# Shaping a nanobody against a phage gp6-like head-tail connector protein

The target is a phage gp6-like head-tail connector protein from Clostridia.

Target sequence: MLITLEEAKEYLKVEYEDEDTLIQTLIDSSEMLCRDIIRRDILPEDAAVKTAVLYAVGVMFENRGTNEETEKMIPTLKNILSSNREEVF

Starting nanobody, numbered sequentially along the chain: EVQLVESGGGLVQPGGSLRLSCAASGRTSYLRAMAWFRQAPGQEREFVAGISLRDGSTLYADSVRGRFTNSRDNSKNTLYLQMNSLRAEDTAVYYCAAAYFSSRDPDDLGKFANYWGQGTLVTVSS

Here is the predicted structure of the unmutated complex.
Amino acid sequence: MLITLEEAKEYLKVEYEDEDTLIQTLIDSSEMLCRDIIRRDILPEDAAVKTAVLYAVGVMFENRGTNEETEKMIPTLKNILSSNREEVF
Amino acid sequence: EVQLVESGGGLVQPGGSLRLSCAASGRTSYLRAMAWFRQAPGQEREFVAGISLRDGSTLYADSVRGRFTNSRDNSKNTLYLQMNSLRAEDTAVYYCAAAYFSSRDPDDLGKFANYWGQGTLVTVSS
Repeated sequence: MLITLEEAKEYLKVEYEDEDTLIQTLIDSSEMLCRDIIRRDILPEDAAVKTAVLYAVGVMFENRGTNEETEKMIPTLKNILSSNREEVF
Repeated sequence: EVQLVESGGGLVQPGGSLRLSCAASGRTSYLRAMAWFRQAPGQEREFVAGISLRDGSTLYADSVRGRFTNSRDNSKNTLYLQMNSLRAEDTAVYYCAAAYFSSRDPDDLGKFANYWGQGTLVTVSS
């Protein structure tokens, strides 16, 4: 696991514990998305990869975003992670 | 946690109609999209219809466009699939899915949906 619950809560500016289970679910979902995009089973400890995971958690957690903003999440992740994508030979 | 329960499946003649329901319960306020998928015996699961929970916009597979309609009730906790002009090829187990994101790419919805129901069987046979 690349992103801890505490790191995600700091990013989201959440100081209470009531949403811990949801936030952990969002971390798991975001890391799975990133693993699939870069075609690796283990996420590297890379600043871009951490940024991508946190970005996705933020998009999923935000309850006032527009539909267009949420539809851009996966394309945006692909852009952020482009340098980490495993090449097929 | 979110739970999804499908209902409304059954046996129907070709050309007939059915209405499927998917009741969502639990912590549903963060959901962004819901969708119907189906799986026939020996086939891969395929996208049928999706709806954004933010603005109600819909997306349909080409095979069902014009025959199936997604809708939801005023409470936003129940997704409906109205299926008209049913064909034998529509025979499948129909699954409701829900996600914390929305996407216009059905492959992303099917791969990354956060919650799935148990399915409801629709059989179209003369």

Nothing here rests on a binding measurement; every structure and every effect is a prediction.

## CDR1, CDR2 and the target surface from E19 to N67

The R32V, D55T mutant is set against the starting design, our first incumbent, and its predicted binding is inferior. In the incumbent, binder R32 hydrogen-bonds to the backbone of target E62 and rests against target T70, while binder D55 hydrogen-bonds to target N67. The mutant cannot be placed reliably on the target. Valine has neither the reach nor the donor groups of arginine, which may matter, but the threonine could also be responsible.

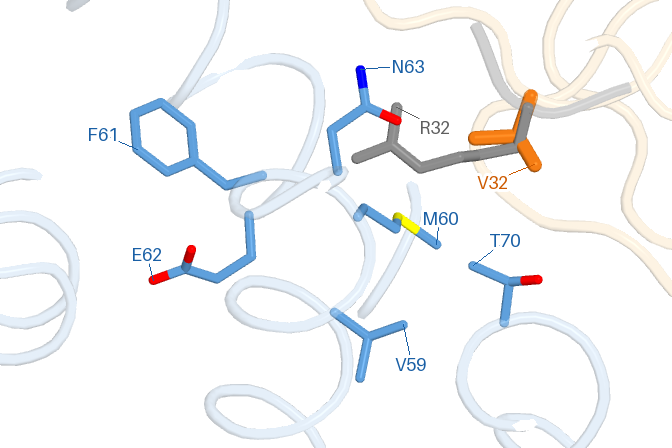
R32V beside target M60, E62 and T70, with the old side chain in gray, the new one in orange and target residues in blue. Throughout, dashed lines are the polar contacts of just the one model drawn; the text goes by what most predictions agree on, which may be fewer bonds.

With Y30M and F112R, binding is expected to fall far below that of the incumbent. Binder Y30 lies against target L22, F61 and N63 and hydrogen-bonds to target E19. Over in CDR3, binder F112 covers target L33, D36 and I74. No convincing binding mode emerges for the mutant. It gives up aromatic rings at both sites and brings a charge to a partly greasy patch, and any of this could be costly.

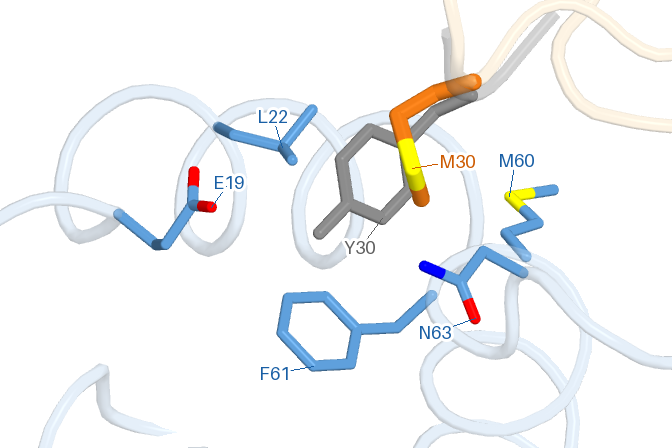
Y30M near target E19, L22, F61 and N63, with the mutant laid onto the earlier design's pose.

Owing to Y30D and R54S, the modelled complex weakens. Binder D30 only grazes target L22 and N63, and the hydrogen bond to target E19 is gone, as one would expect of a short acid facing another acid. Binder R54 reaches the backbone of target N63 and G65, whereas serine bonds to target N67 instead. Binder R32 picks up the N63 backbone, but that apparently does not make up the loss.

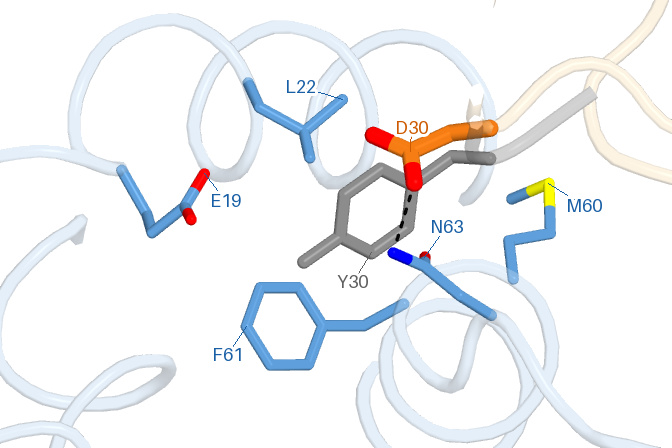
Y30D among target E19, L22, F61 and N63.

## CDR3 and its neighbours around target M60 and T70

Predicted binding after Y100M and S102T is worse than that of the incumbent. The ring of binder Y100 spans target L22, L26 and M60, a hydrophobic patch of which methionine keeps only M60. Threonine preserves the hydrogen bond from binder position 102 to target T70, so I suspect the lost ring, though the pair does not prove it. Binder Y30 also loses its bond to target E19, and binder K111 its salt bridge to target D36.

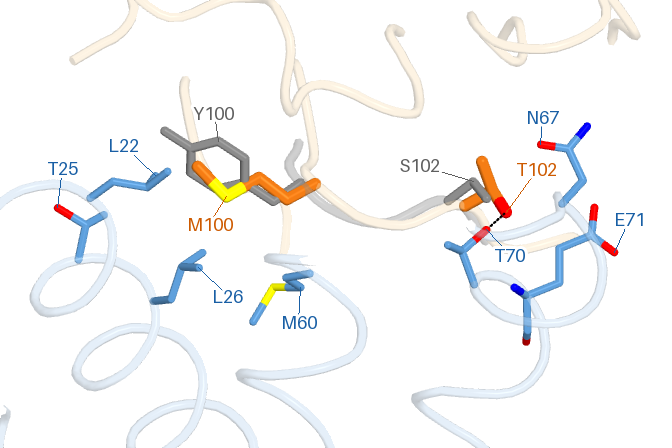
Y100M and S102T with target L22, L26, M60, N67 and T70.

Set against the incumbent, the R32K, D108T mutant is predicted to be the superior binder. Binder K32 keeps the arginine's contacts with target E62 and T70 and adds a hydrogen bond to the backbone of target M60; a compact ammonium group is well suited to sitting among backbone carbonyls. Binder T108 hardly reaches target I74, which the aspartate lies against.

The surroundings shift too. Binder S57 gains a hydrogen bond to target N67, F101 trades target I74 for M60, and S102 now leans on target T70 without bonding to it. The credit cannot be divided, and both changes go forward in the new incumbent.

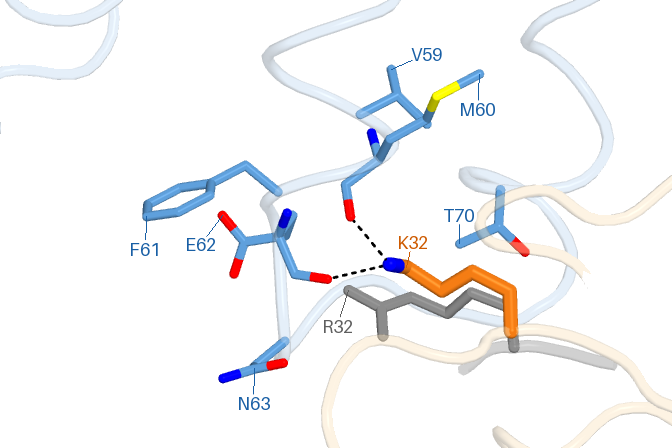
R32K beside target M60, F61, E62 and T70.

Once Y30F and Y100K are introduced, binding is expected to drop sharply relative to the incumbent. The mutant has no dependable pose, so we can only reason from what is removed. Phenylalanine at binder position 30 lacks the hydroxyl for target E19, and lysine at 100 offers a charged tip to target L22, L26 and M60 in place of a broad ring. Either could contribute.

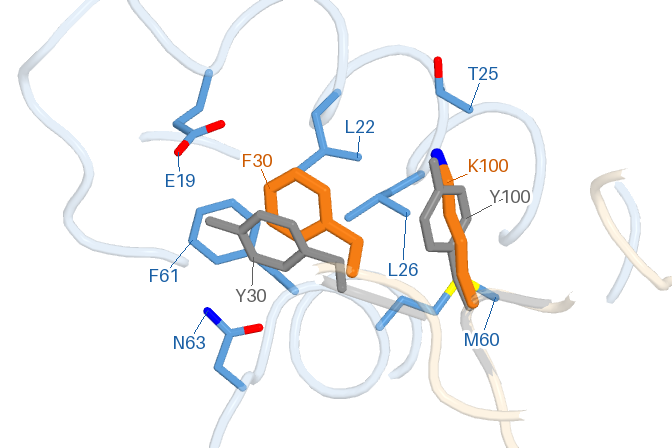
Y30F and Y100K near target E19, L22, L26, M60 and F61, with the mutant laid onto the earlier design's pose.

Owing to S102N, the modelled complex strengthens. Binder S102 merely rests against target T70 and E71. Asparagine keeps the E71 contact, hydrogen-bonds to target N67 and makes a backbone hydrogen bond with T70. Its longer amide, able both to donate and to accept, seems a good match for this polar stretch. Binder S52 also settles against N67, although F101 slips off target M60. As a lone change, N102 can take the credit, and it joins the incumbent.

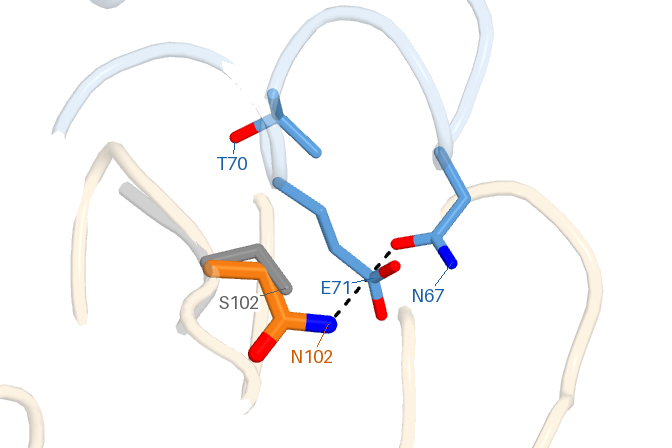
S102N alongside target N67, T70 and E71.

## The CDR1 side of the interface and its CDR3 partners

After Y30W and N102L, predicted binding is much worse than the incumbent's. Binder W30 still touches target E19, L22, F61 and N63, and binder L102 still touches target N67, T70 and E71, but the hydrogen bonds at both positions disappear. The likely lesson is that filling the same space is not enough when polar partners are left unsatisfied.

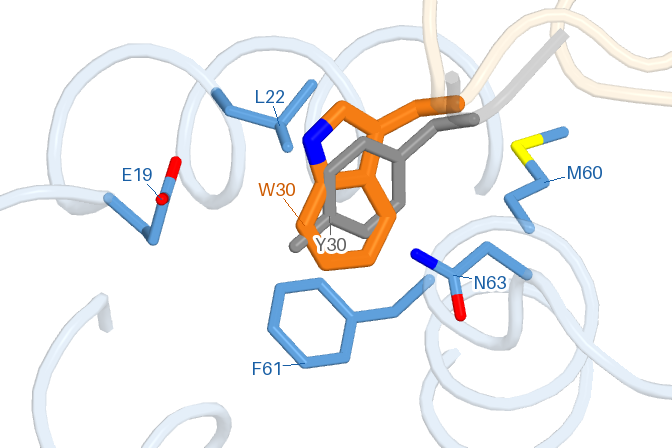
Y30W against target E19, L22, F61 and N63.

The K32Q, Y100L mutant is compared with the incumbent, and its computed binding is far inferior. It does not settle into a trustworthy pose. Glutamine removes the charged group that binder K32 presents to the backbone of target M60 and E62. Leucine is hydrophobic, but probably too small to cover target L22, L26 and M60 as binder Y100 does. The two effects cannot be separated.

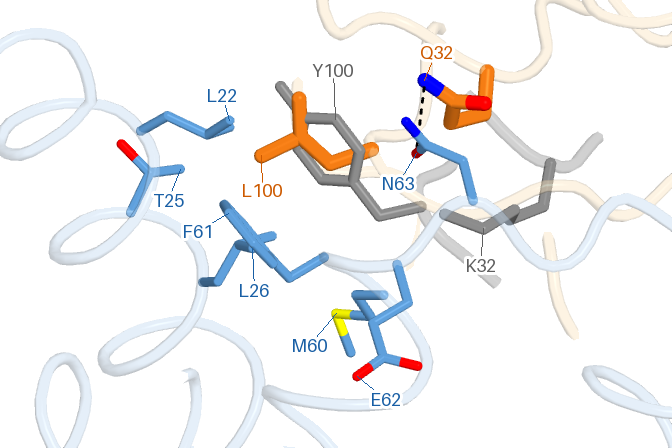
Y100L and K32Q with target L22, L26, M60 and E62.

With Y30R alone, binding is expected to decrease steeply from the incumbent's level. One might think arginine would pair with target E19, yet no credible complex is obtained. Binder Y30 both bonds to E19 and lays a flat ring against target L22, F61 and N63. Methionine, aspartate, phenylalanine and tryptophan also feature in losing mutants here, albeit alongside other changes, so I infer that the site wants the ring and hydroxyl together.

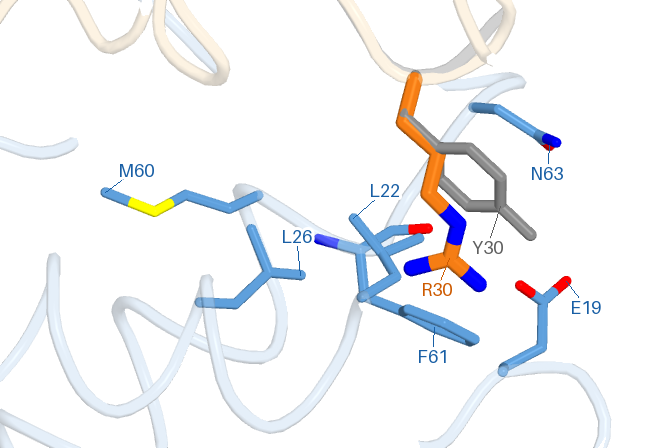
Y30R near target E19, L22, F61 and N63, with the mutant laid onto the earlier design's pose.

## The target surface from N63 to K78

Owing to R54G and F101L, the complex is predicted to weaken greatly. In the incumbent, binder R54 lies along target N63, T66 and N67; glycine leaves just a glancing contact with target G65. Binder L101 meets target M73 and I74, just as the phenylalanine does. Nearby, binder N102 loses its backbone bond with target T70 and its contact with E71, and S52 eases away from target N67. The polar region appears to loosen, though either change might cause that.

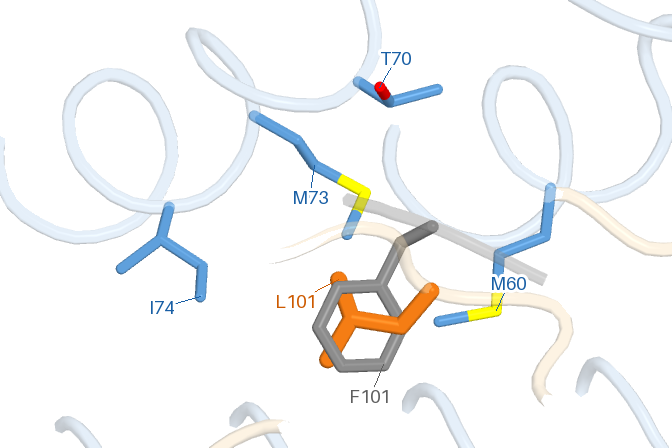
F101L with target M60, T70, M73 and I74.

Predicted binding after R104K and T108Y is better than that of the incumbent. Binder K104 stays against target E71 but gives up the salt bridge the arginine makes there. Binder T108 by now rests on target I74; tyrosine keeps that contact and extends to target K78, lying against it and hydrogen-bonding to it. Binder F101 also regains target M60.

The tyrosine is the more plausible source of the gain, since a ring suits both isoleucine and the aliphatic stem of lysine, but it is not tested alone. The incumbent takes on both changes.

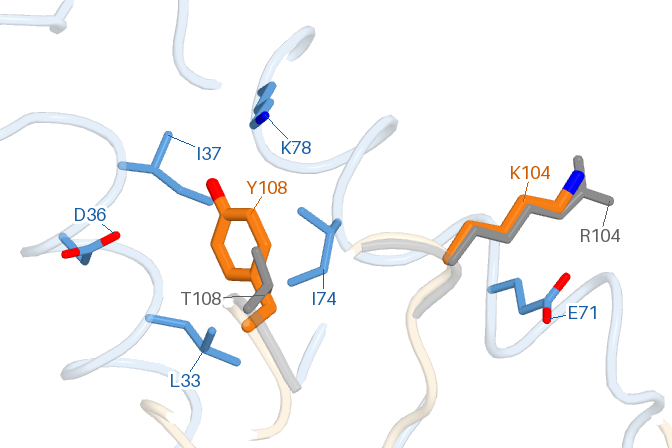
T108Y and R104K with target L33, E71, I74 and K78.

The R54L, F101M mutant is set against this incumbent and comes out inferior in predicted binding. Binder L54 retains target T66 and N67 but not N63. Binder M101 keeps the phenylalanine's contacts with target M60 and M73 and adds I74, while binder Y108 gains target L33 and stops lying against K78. With gains and losses this mixed, the contacts do not clearly explain the result.

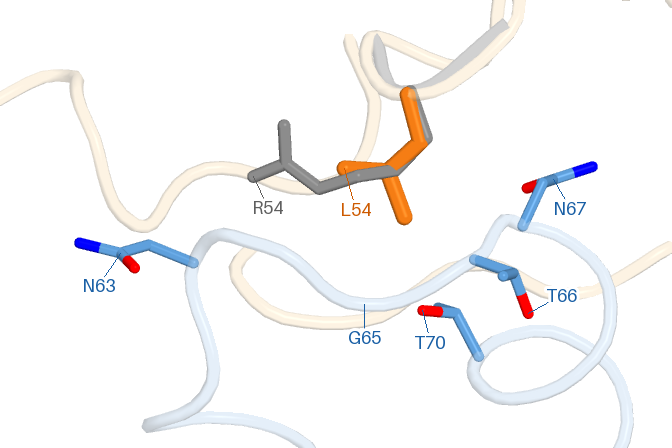
R54L beside target N63, G65, T66 and N67.

## CDR3 on the target's hydrophobic patches

Once Y100V is made, binding is expected to fall well short of the incumbent's. Binder V100 touches target L26 and M60 but no longer reaches L22. Farther off, binder Y108 loses its hold on target K78, hydrogen bond included. This change stands alone, and it agrees with the methionine, lysine and leucine mutants: the patch seems to need the breadth of the tyrosine ring, and hydrophobicity by itself does not suffice.

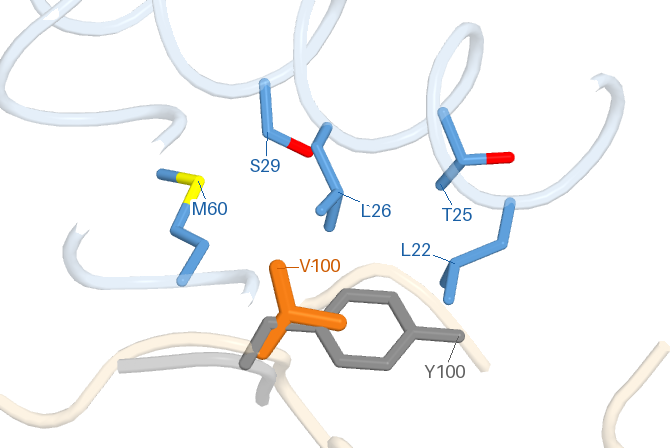
Y100V with target L22, L26 and M60.

Owing to F112S, the modelled complex becomes far weaker. Binder F112 in the incumbent sits on target M32, L33 and D36. A small polar serine would leave that mostly nonpolar helix face uncovered, which may be why the mutant finds no well-defined position on the target.

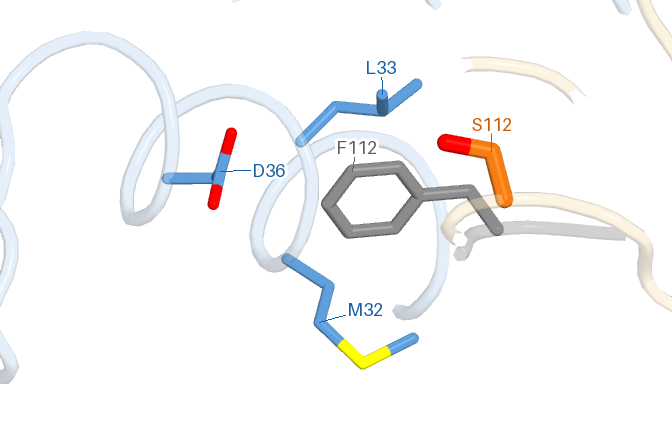
F112S near target M32, L33 and D36, with the mutant laid onto the earlier design's pose.

Binding after F101K and F112L is predicted to be much worse than the incumbent's, and the pose is too uncertain to read. Lysine would put a charge where binder F101 meets target M60 and M73. Leucine keeps binder position 112 greasy but offers target M32, L33 and D36 a smaller, branched surface. Because the lysine could account for the loss, the verdict on leucine is less firm.

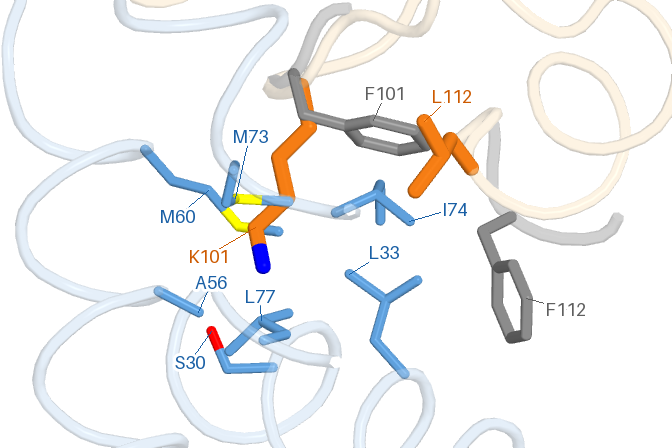
F101K and F112L near target L33, M60, M73 and I74, with the mutant laid onto the earlier design's pose.

The F112N mutant is set against the incumbent, and its predicted binding is far inferior. An amide might in principle bond to target D36, but it is a poor partner for target M32 and L33, and no reliable pose results. Taken with the serine, arginine and leucine mutants, this suggests that binder position 112 needs a large nonpolar face such as phenylalanine provides.

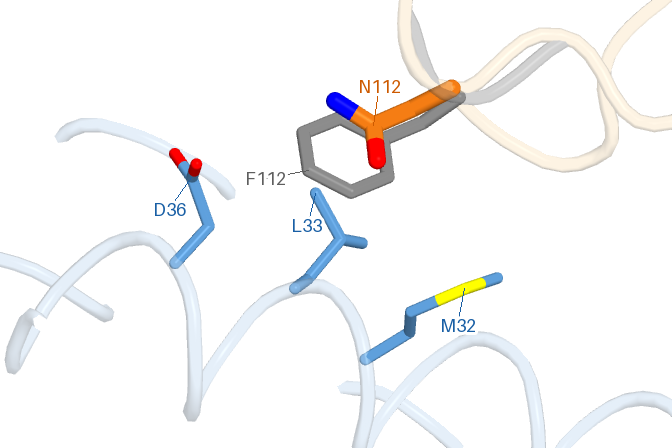
F112N near target M32, L33 and D36, with the mutant laid onto the earlier design's pose.

## The complex as a whole

The best design carries R32K, S102N, R104K and D108Y, the last reached by way of threonine. It is predicted to bind far better than the starting nanobody, and its interface is modelled with confidence.

Final sequence: EVQLVESGGGLVQPGGSLRLSCAASGRTSYLKAMAWFRQAPGQEREFVAGISLRDGSTLYADSVRGRFTNSRDNSKNTLYLQMNSLRAEDTAVYYCAAAYFNSKDPDYLGKFANYWGQGTLVTVSS

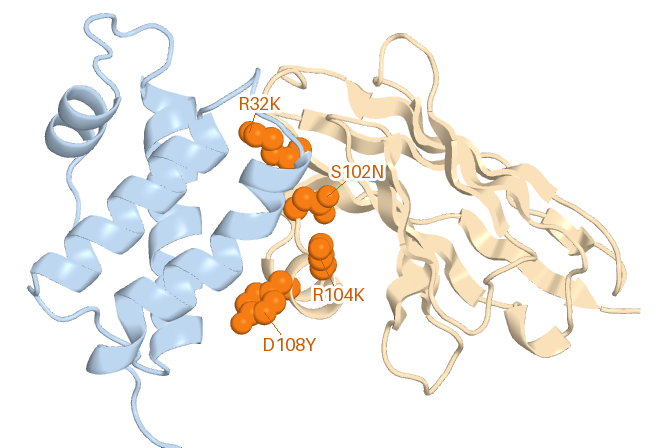
The whole final complex, with the target in pale blue, the binder in pale orange and the side chains that differ from the start as orange spheres.

## What this target wants from a binder

The predictions favor an interface built on aromatic residues. The evidence is firmest for binder Y30, bonding to target E19 and covering L22, F61 and N63; binder Y100, across target L22, L26 and M60; and binder F112, on target M32, L33 and D36. Binder F101 on target M60 and M73, and R54 along target N63, T66 and N67, also look worth keeping, though they are only ever changed in pairs.

Around this core, the models favor hydrogen bonding, most clearly from asparagine at binder position 102 to target N67. Lysine at binder 32 for the backbone of target M60 and E62, and tyrosine at binder 108 for target I74 and K78, each arrive with a companion change and are less certain. The salt bridges from binder R27 to target E19 and from binder K111 to target D36 are present in the final model but are never probed directly.

The predictions argue against shrinking the core rings, placing charged or small polar groups on the hydrophobic patches, and trading a hydrogen bond for mere bulk.